# Editing a minibinder against a bacterial DUF4102 protein

The target is a bacterial DUF4102 domain-containing protein.

Target sequence: MRKVINGKTYRTHTAQLIVTLPSPFPKTDNKWHETRLYRNQRGAYFLAGEGGASSRWAKITPSGAIAGEGIEPISKDEALAYAKYAGLSLNRFARAGFEPVEGH

Starting binder: SKEAIDAIAQVMEENIMQFIRLLAKKEIPPEELIKRRIKKFRKDLSKHVKDEKLVEEAIRAFEQILEIIAS

Structure prediction before any mutation:
């Protein structure tokens, strides 16, 4: 994936993959997404991903939202926060924290 | 229920992403931001989940996640 944003080029195939963000939804759900954090050779951080019509990557059309893909440049501080979030294995924490405790 | 757990997952993910953007702006002290975001998360979640025990469990998990992200 490649995009020019504010005169700067972002390319996933030449960037370093740092982490993949957790997605709590299966691919069959419109909320599904696959989002990855990258750092390019110039030290710029960006998110790149794809997802369903109810995801952050949805394409907004005049007739509604559809599945889409994109690139979002982010600050170093945002990138650090995303890395900490991804390091929590959040599917385990989020889902495990909500499941009833069955000690019986 | 599966519906309640899915709603919690969606609302939590949205609120974590909003928190990350606000945290990175460094305009509000992290401790104060966490308190504000917990209040918003409870409000958003209560629209979808009636089980108060499950809501409280979700809020505890959300707070722990935000504290680690902000550390």
């Amino acid at each position: 994936m490649r995009k020019v944003i504010n005169g700067k080029t972002y390319r996933t195939h030449t960037a370093q993959l740092i982490v993949t963000l957790p997605s709590p939804f299966p691919k069959t759900d419109n909320k599904w997404h696959e989002t990855r954090l990258y750092r390019n050779q110039r030290g710029a951080y960006f998110l790149a991903g794809e997802g369903g019509a109810s995801s952050r990557w949805a394409k907004i059309t005049p007739s509604g939202a559809i599945a889409g893909e994109g690139i979002e440049p982010i600050s170093k501080d945002e990138a650090l926060a995303y890395a900490k979030y991804a390091g929590l294995s959040l599917n385990r924490f989020a889902r495990a924290g909500f499941e009833p405790v069955e000690g019986h | 229920s599966k519906e309640a757990i899915d709603a919690i997952a969606q609302v939590m993910e949205e609120n974590i992403m909003q928190f990350i953007r606000l945290l990175a702006k460094k305009e509000i002290p992290p401790e104060e931001l966490i308190k504000r975001r917990i209040k918003k998360f409870r409000k958003d979640l209560s629209k979808h989940v009636k089980d108060e025990k499950l809501v409280e469990e979700a809020i505890r998990a959300f707070e722990q996640i935000l504290e680690i992200i902000a550390s």

All structures and changes in binding described here are computed predictions, not measurements.

## Helix 3 and the start of helix 1

The first mutant is I69L, in helix 3 of the binder, where isoleucine rests against target A81 and Y85. It is less likely to bind than the starting design, by the model, and is dropped. Leucine keeps Y85 but trades A81 for K84, so isoleucine's branching near the backbone may fit this spot better.

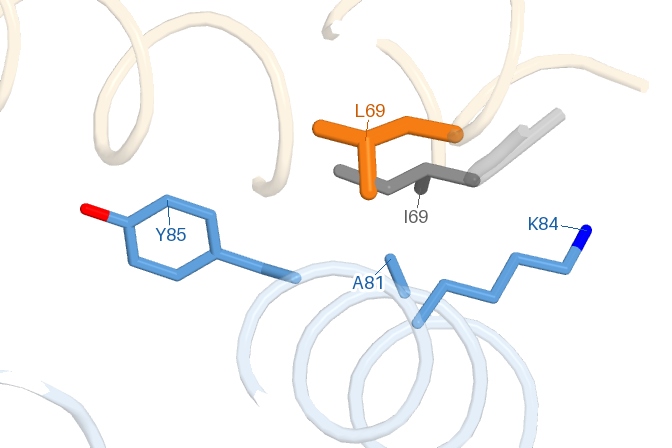
I69L beside target A81, K84 and Y85, with the old side chain gray, the new one orange and target residues blue. Each close-up shows one of several predicted models, with close polar atoms joined by dashes; only those that persist from model to model count as bonds in the text.

Next is Q10I+A61M. Q10, in helix 1, lies against target F25 and K31, while A61, in helix 3, has no consistent contact. The pair is predicted to be deleterious. I10 keeps both neighbours and M61 reaches target R92, A96 and F98, but binder I20 loses target E78. The added contacts may come at the expense of fit elsewhere, though neither edit is isolated.

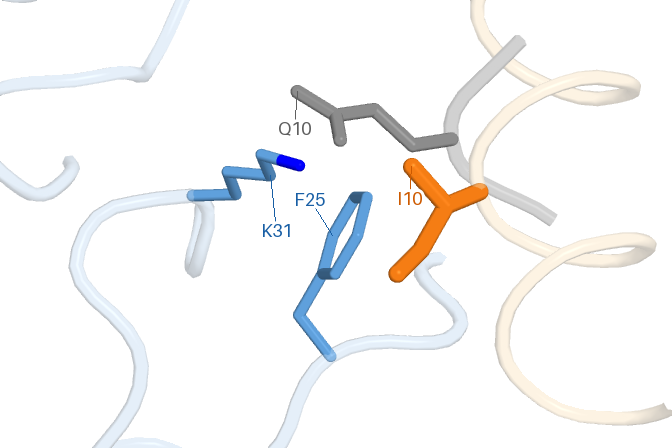
Q10I with target F25 and K31.

D6S+E14Q changes two acidic residues in helix 1. D6 only grazes target F25 and R95, and E14 has no regular partner. By the model, this mutant is more likely to bind, and it becomes the incumbent, the design that further edits build on. S6 hydrogen-bonds to target K31, Q14 still has no partner, and binder M17 shifts from target Y82 and Y85 to R56. The new bond could explain the gain, but so could shedding negative charge.

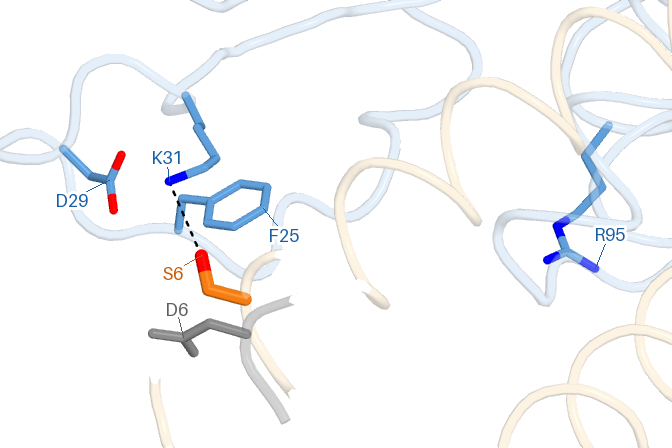
D6S with target F25, D29, K31 and R95.

## The middle of helix 1 and the end of helix 3

In E13K+I65V, the glutamate being replaced leans on target H33 and hydrogen-bonds to it, while I65 touches target Y85. The mutant is predicted to be strongly deleterious. No reliable placement of the binder emerges, so there are no new contacts to read. Swapping a hydrogen-bond acceptor for a positive charge beside H33 is a plausible cause, although I65V may contribute.

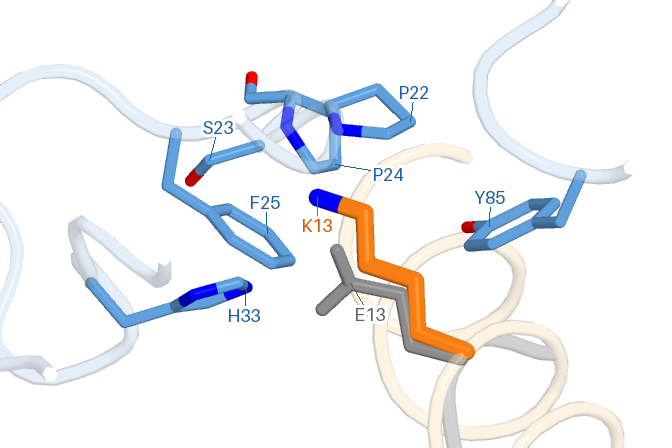
E13K overlaid on the earlier design's pose, near target P24, F25 and H33.

E13L+I68E changes the same H33 partner along with I68, which just brushes target K84. This mutant is far less likely to bind, by the model, and its position on the target is also uncertain. Leucine cannot hydrogen-bond to H33, which suggests a shared cause with the previous mutant, but the second edit again clouds the comparison.

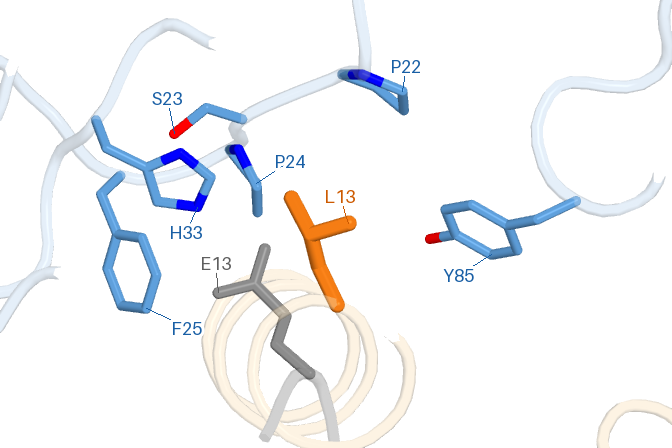
E13L near target P24, F25 and H33.

M17E+A24V alters two helix 1 residues, with M17 lying against target R56 and A24 against target D77 and E78. The predicted effect is deleterious, so the incumbent stays. E17 forms a salt bridge with R56, and V24 keeps both of alanine's neighbours. Perhaps position 17 needs nonpolar bulk more than charge, or valine crowds the two acids.

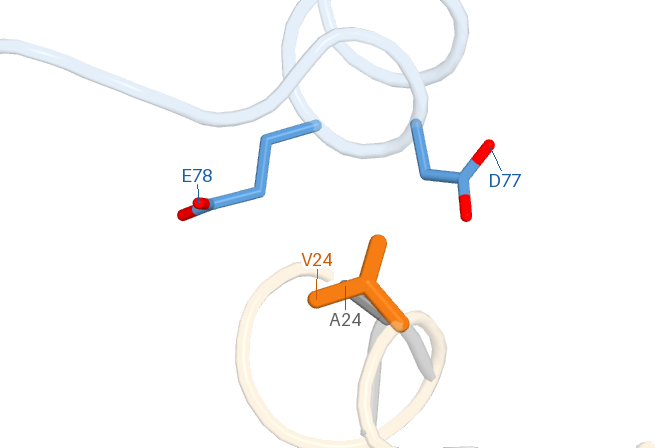
A24V beside target D77 and E78, with the old binder overlaid on the new pose.

I16F replaces an isoleucine that sits against target Y85. By the model, binding becomes much less likely. Phenylalanine still touches Y85, so the contacts do not explain the drop. The rigid ring may simply be too large for the space.

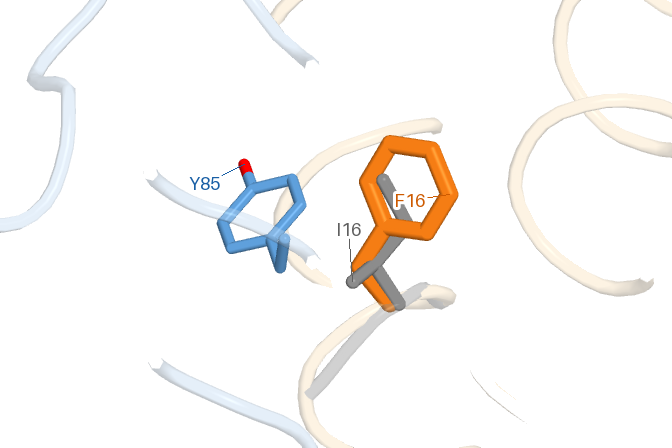
I16F beside target Y85, with the old binder overlaid on the new pose.

I20M+I68D+I69W changes three residues facing one target helix. I20 nestles against its E78, A81 and Y82, I68 skims K84, and I69 meets A81 and Y85. Together the edits are predicted to be severely deleterious, and the model cannot settle on a bound arrangement. Tryptophan could overfill a site where even leucine fares poorly, but any of the three may be responsible.

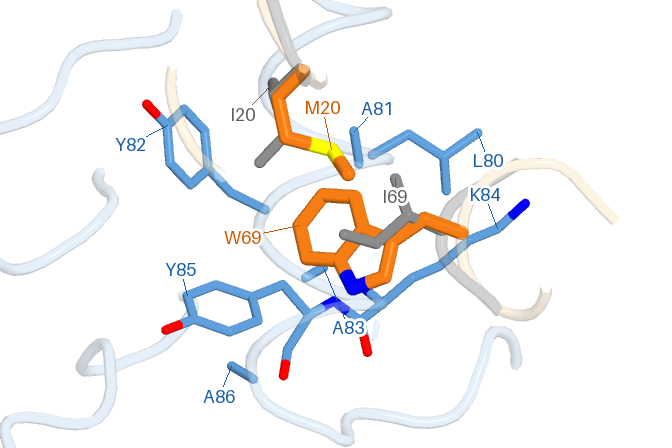
I69W and I20M overlaid on the earlier design's pose, along target A81, Y82, K84 and Y85.

I20E changes only the isoleucine touching target E78, A81 and Y82. The mutant is less likely to bind, by the model. The binder adopts a different pose, in which E20 makes only glancing contact with target K84. A carboxylate is probably unwelcome on a largely nonpolar patch bordered by an acid.

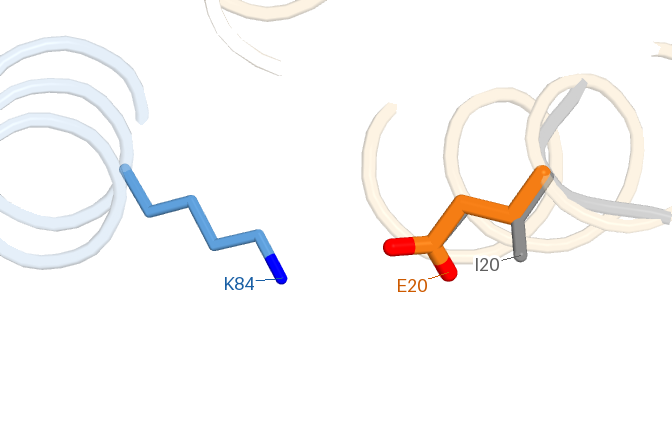
I20E and target K84, with the old binder overlaid on the new pose.

## Helix 1, from the target's loops to its acidic patch

Q10Y edits a glutamine that, in the incumbent, touches target F25 and K31 and hydrogen-bonds to the backbone of target S54. It is predicted to be beneficial and is carried forward. Tyrosine retains all three interactions and also presses against S54. Its broad ring probably covers these loops better than glutamine does.

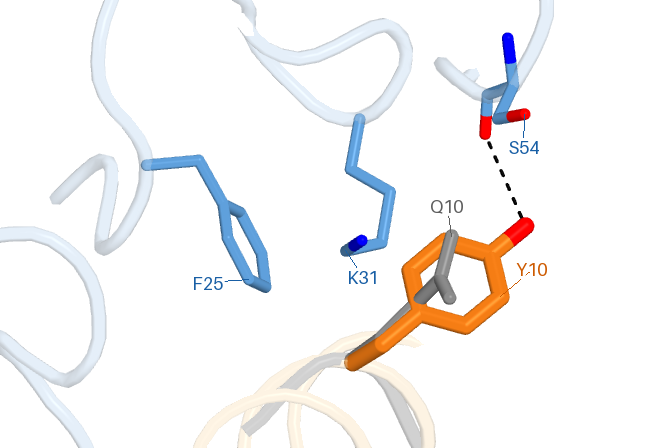
Q10Y among target F25, K31 and S54, with the old binder overlaid on the new pose.

Next comes M17W+R21K+E57K. M17 contacts target R56, and R21 only brushes target E78. Over in helix 3, E57 lies against target R92 and F93, forming a salt bridge with R92. This mutant is more likely to bind, by the model, and takes over as the incumbent.

W17 spans target H33, R56 and Y82, K21 lightly touches target E72 and E78, and K57 has no lasting contact. Binder I5, I8 and Y10 also stop resting against target A96, F93 and S54, respectively. A large ring nestled among aromatic residues and an arginine could outweigh those losses, but the credit belongs to the three edits jointly.

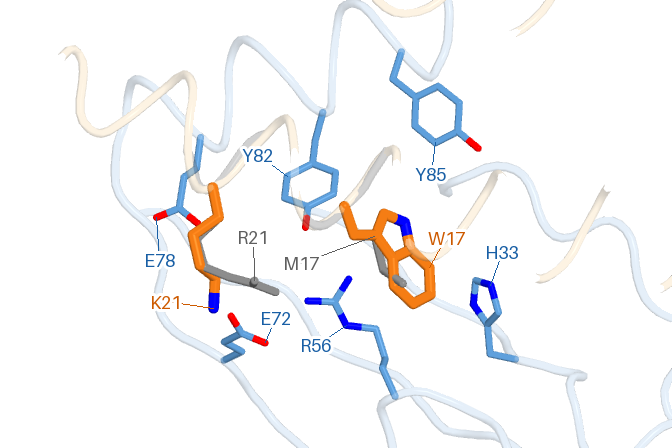
M17W and R21K with target H33, R56, E72, E78, Y82 and Y85.

A9D replaces an alanine lying against target P24 and F25. The edit is predicted to be neutral and is not kept. Aspartate has the same neighbours, and its charge may be able to point toward solvent.

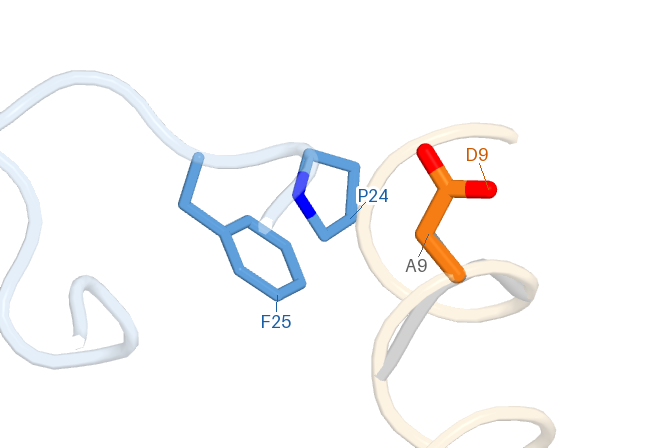
A9D beside target P24 and F25, with the old binder overlaid on the new pose.

E13R changes the glutamate bonded to target H33, this time alone. The predicted effect is strongly deleterious. Arginine still touches H33 but hydrogen-bonds to the backbone of target K31 and S54 instead, while binder Y10 loses its own bond to S54. The new bonds apparently cannot replace the glutamate–histidine pairing, which the lysine and leucine mutants also give up.

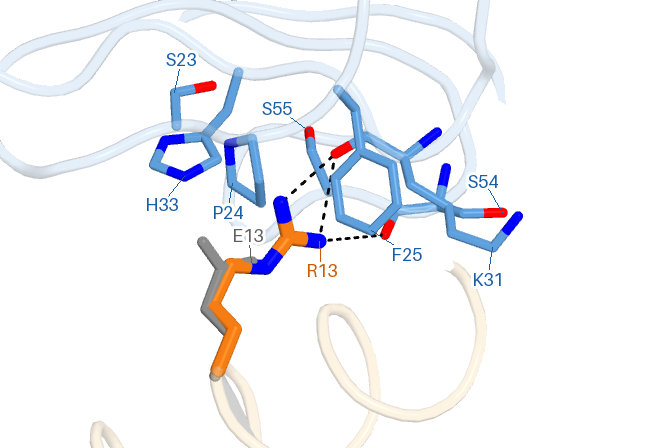
E13R near target K31, H33 and S54.

E13M+K21E combines a change at that H33 partner with one at the lysine grazing target E72 and E78. Binding is less likely, by the model, though the drop is smaller than for the other position 13 mutants. M13 rests against target F25 and H33 without a hydrogen bond. E21 forms a salt bridge with target R56 but sits near the similarly charged E72. Binder W17 gains target L21 and T35, and binder I20 gains target Y85. These additions may partly offset the missing H33 bond.

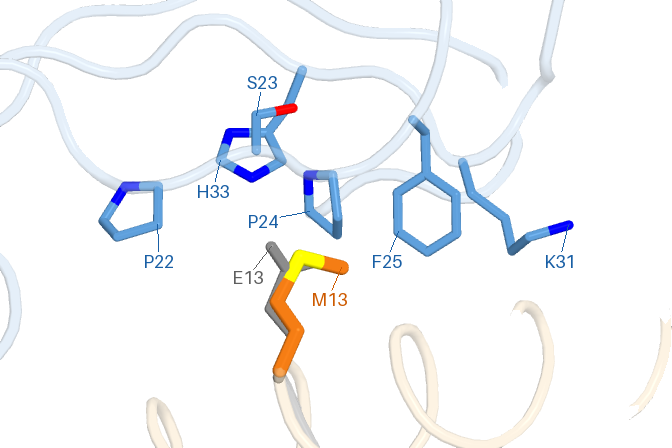
E13M near target P24, F25 and H33.

W17Y swaps the ring that spans target H33, R56 and Y82. By the model, the mutant is about as likely to bind as the incumbent, which stays. Tyrosine keeps Y82, gives up R56 and hydrogen-bonds to H33, while binder E13 no longer lies snugly against that histidine. The polar bond may compensate for the smaller ring.

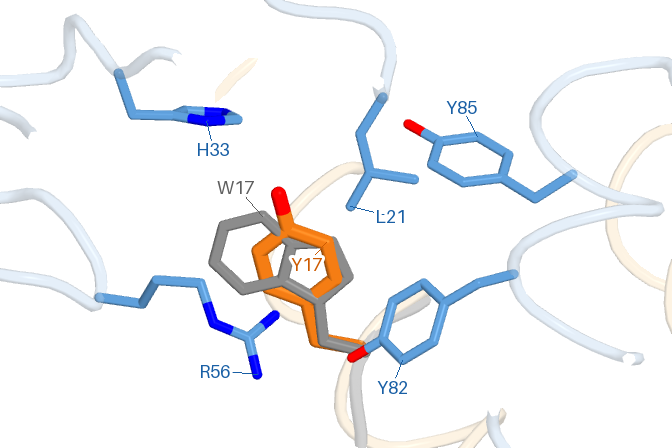
W17Y among target H33, R56 and Y82.

A24K replaces the alanine tucked against target D77 and E78. It is predicted to be deleterious. Lysine makes a salt bridge with E78 but loses D77. Taken with the valine mutant, this suggests that a small, close-fitting residue matters more here than complementary charge.

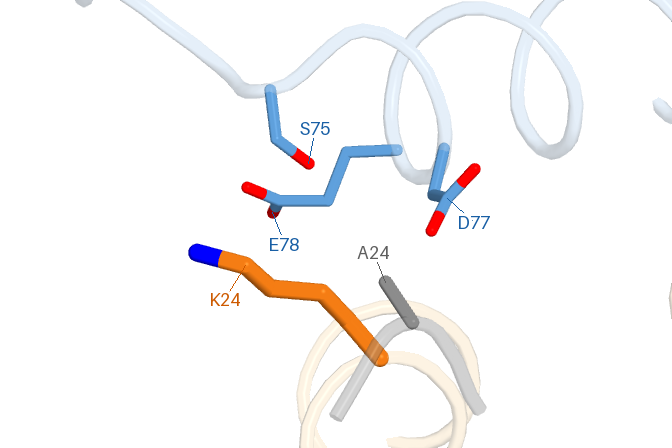
A24K near target S75, D77 and E78.

In Y10W+I65T, the tyrosine being replaced touches target F25 and K31 and bonds to the S54 backbone, while I65 contacts target Y85. The pair is predicted to be neutral and is not adopted. W10 keeps F25 and K31 without the hydrogen bond, and T65 still meets Y85. Ring coverage may matter more than that bond at position 10, unless the two edits offset each other.

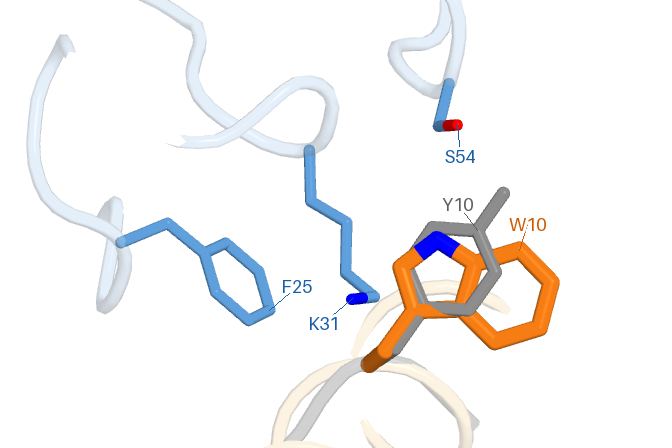
Y10W with target F25, K31 and S54.

## The whole interface

The best design overall carries D6S+Q10Y+E14Q+M17W+R21K+E57K. By the model, it is far more likely to bind than the starting design, and its interface is predicted with confidence.

Final binder: SKEAISAIAYVMEQNIWQFIKLLAKKEIPPEELIKRRIKKFRKDLSKHVKDEKLVEKAIRAFEQILEIIAS

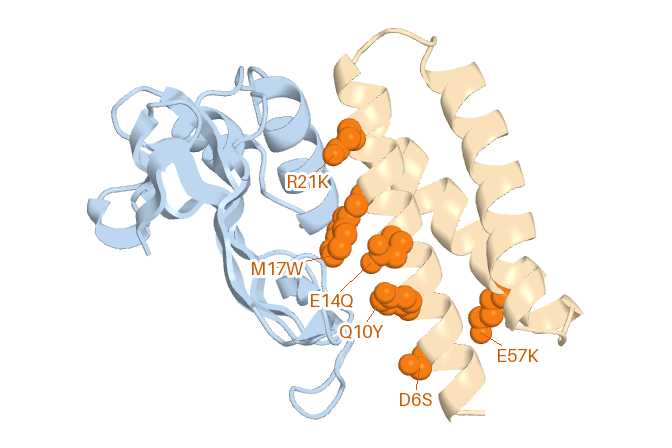
The final complex, with the target pale blue, the binder pale orange and side chains that differ from the start shown as orange spheres.

The predictions favor a binder whose helix 1 carries most of the interface. They favor glutamate at 13 to hydrogen-bond to target H33, an aromatic ring at 10 against target F25 and K31, and tryptophan or tyrosine at 17 beside target H33 and Y82. Isoleucines at 16, 20 and 69 suit the target helix bearing A81, Y82 and Y85, and alanine at 24 suits target D77 and E78. Binder K26 adds a salt bridge to target D77, and the backbone of binder S71 bonds to target K84, though neither is tested by an edit. Positions 9 and 65 appear more tolerant.

The predictions argue against replacing E13, putting a bulky ring at 16, placing an acid at 20 or enlarging residue 24. They also give little support to adding salt bridges for their own sake, since the mutants that form new ones at 17, 21 and 24 are all less likely to bind, by the model.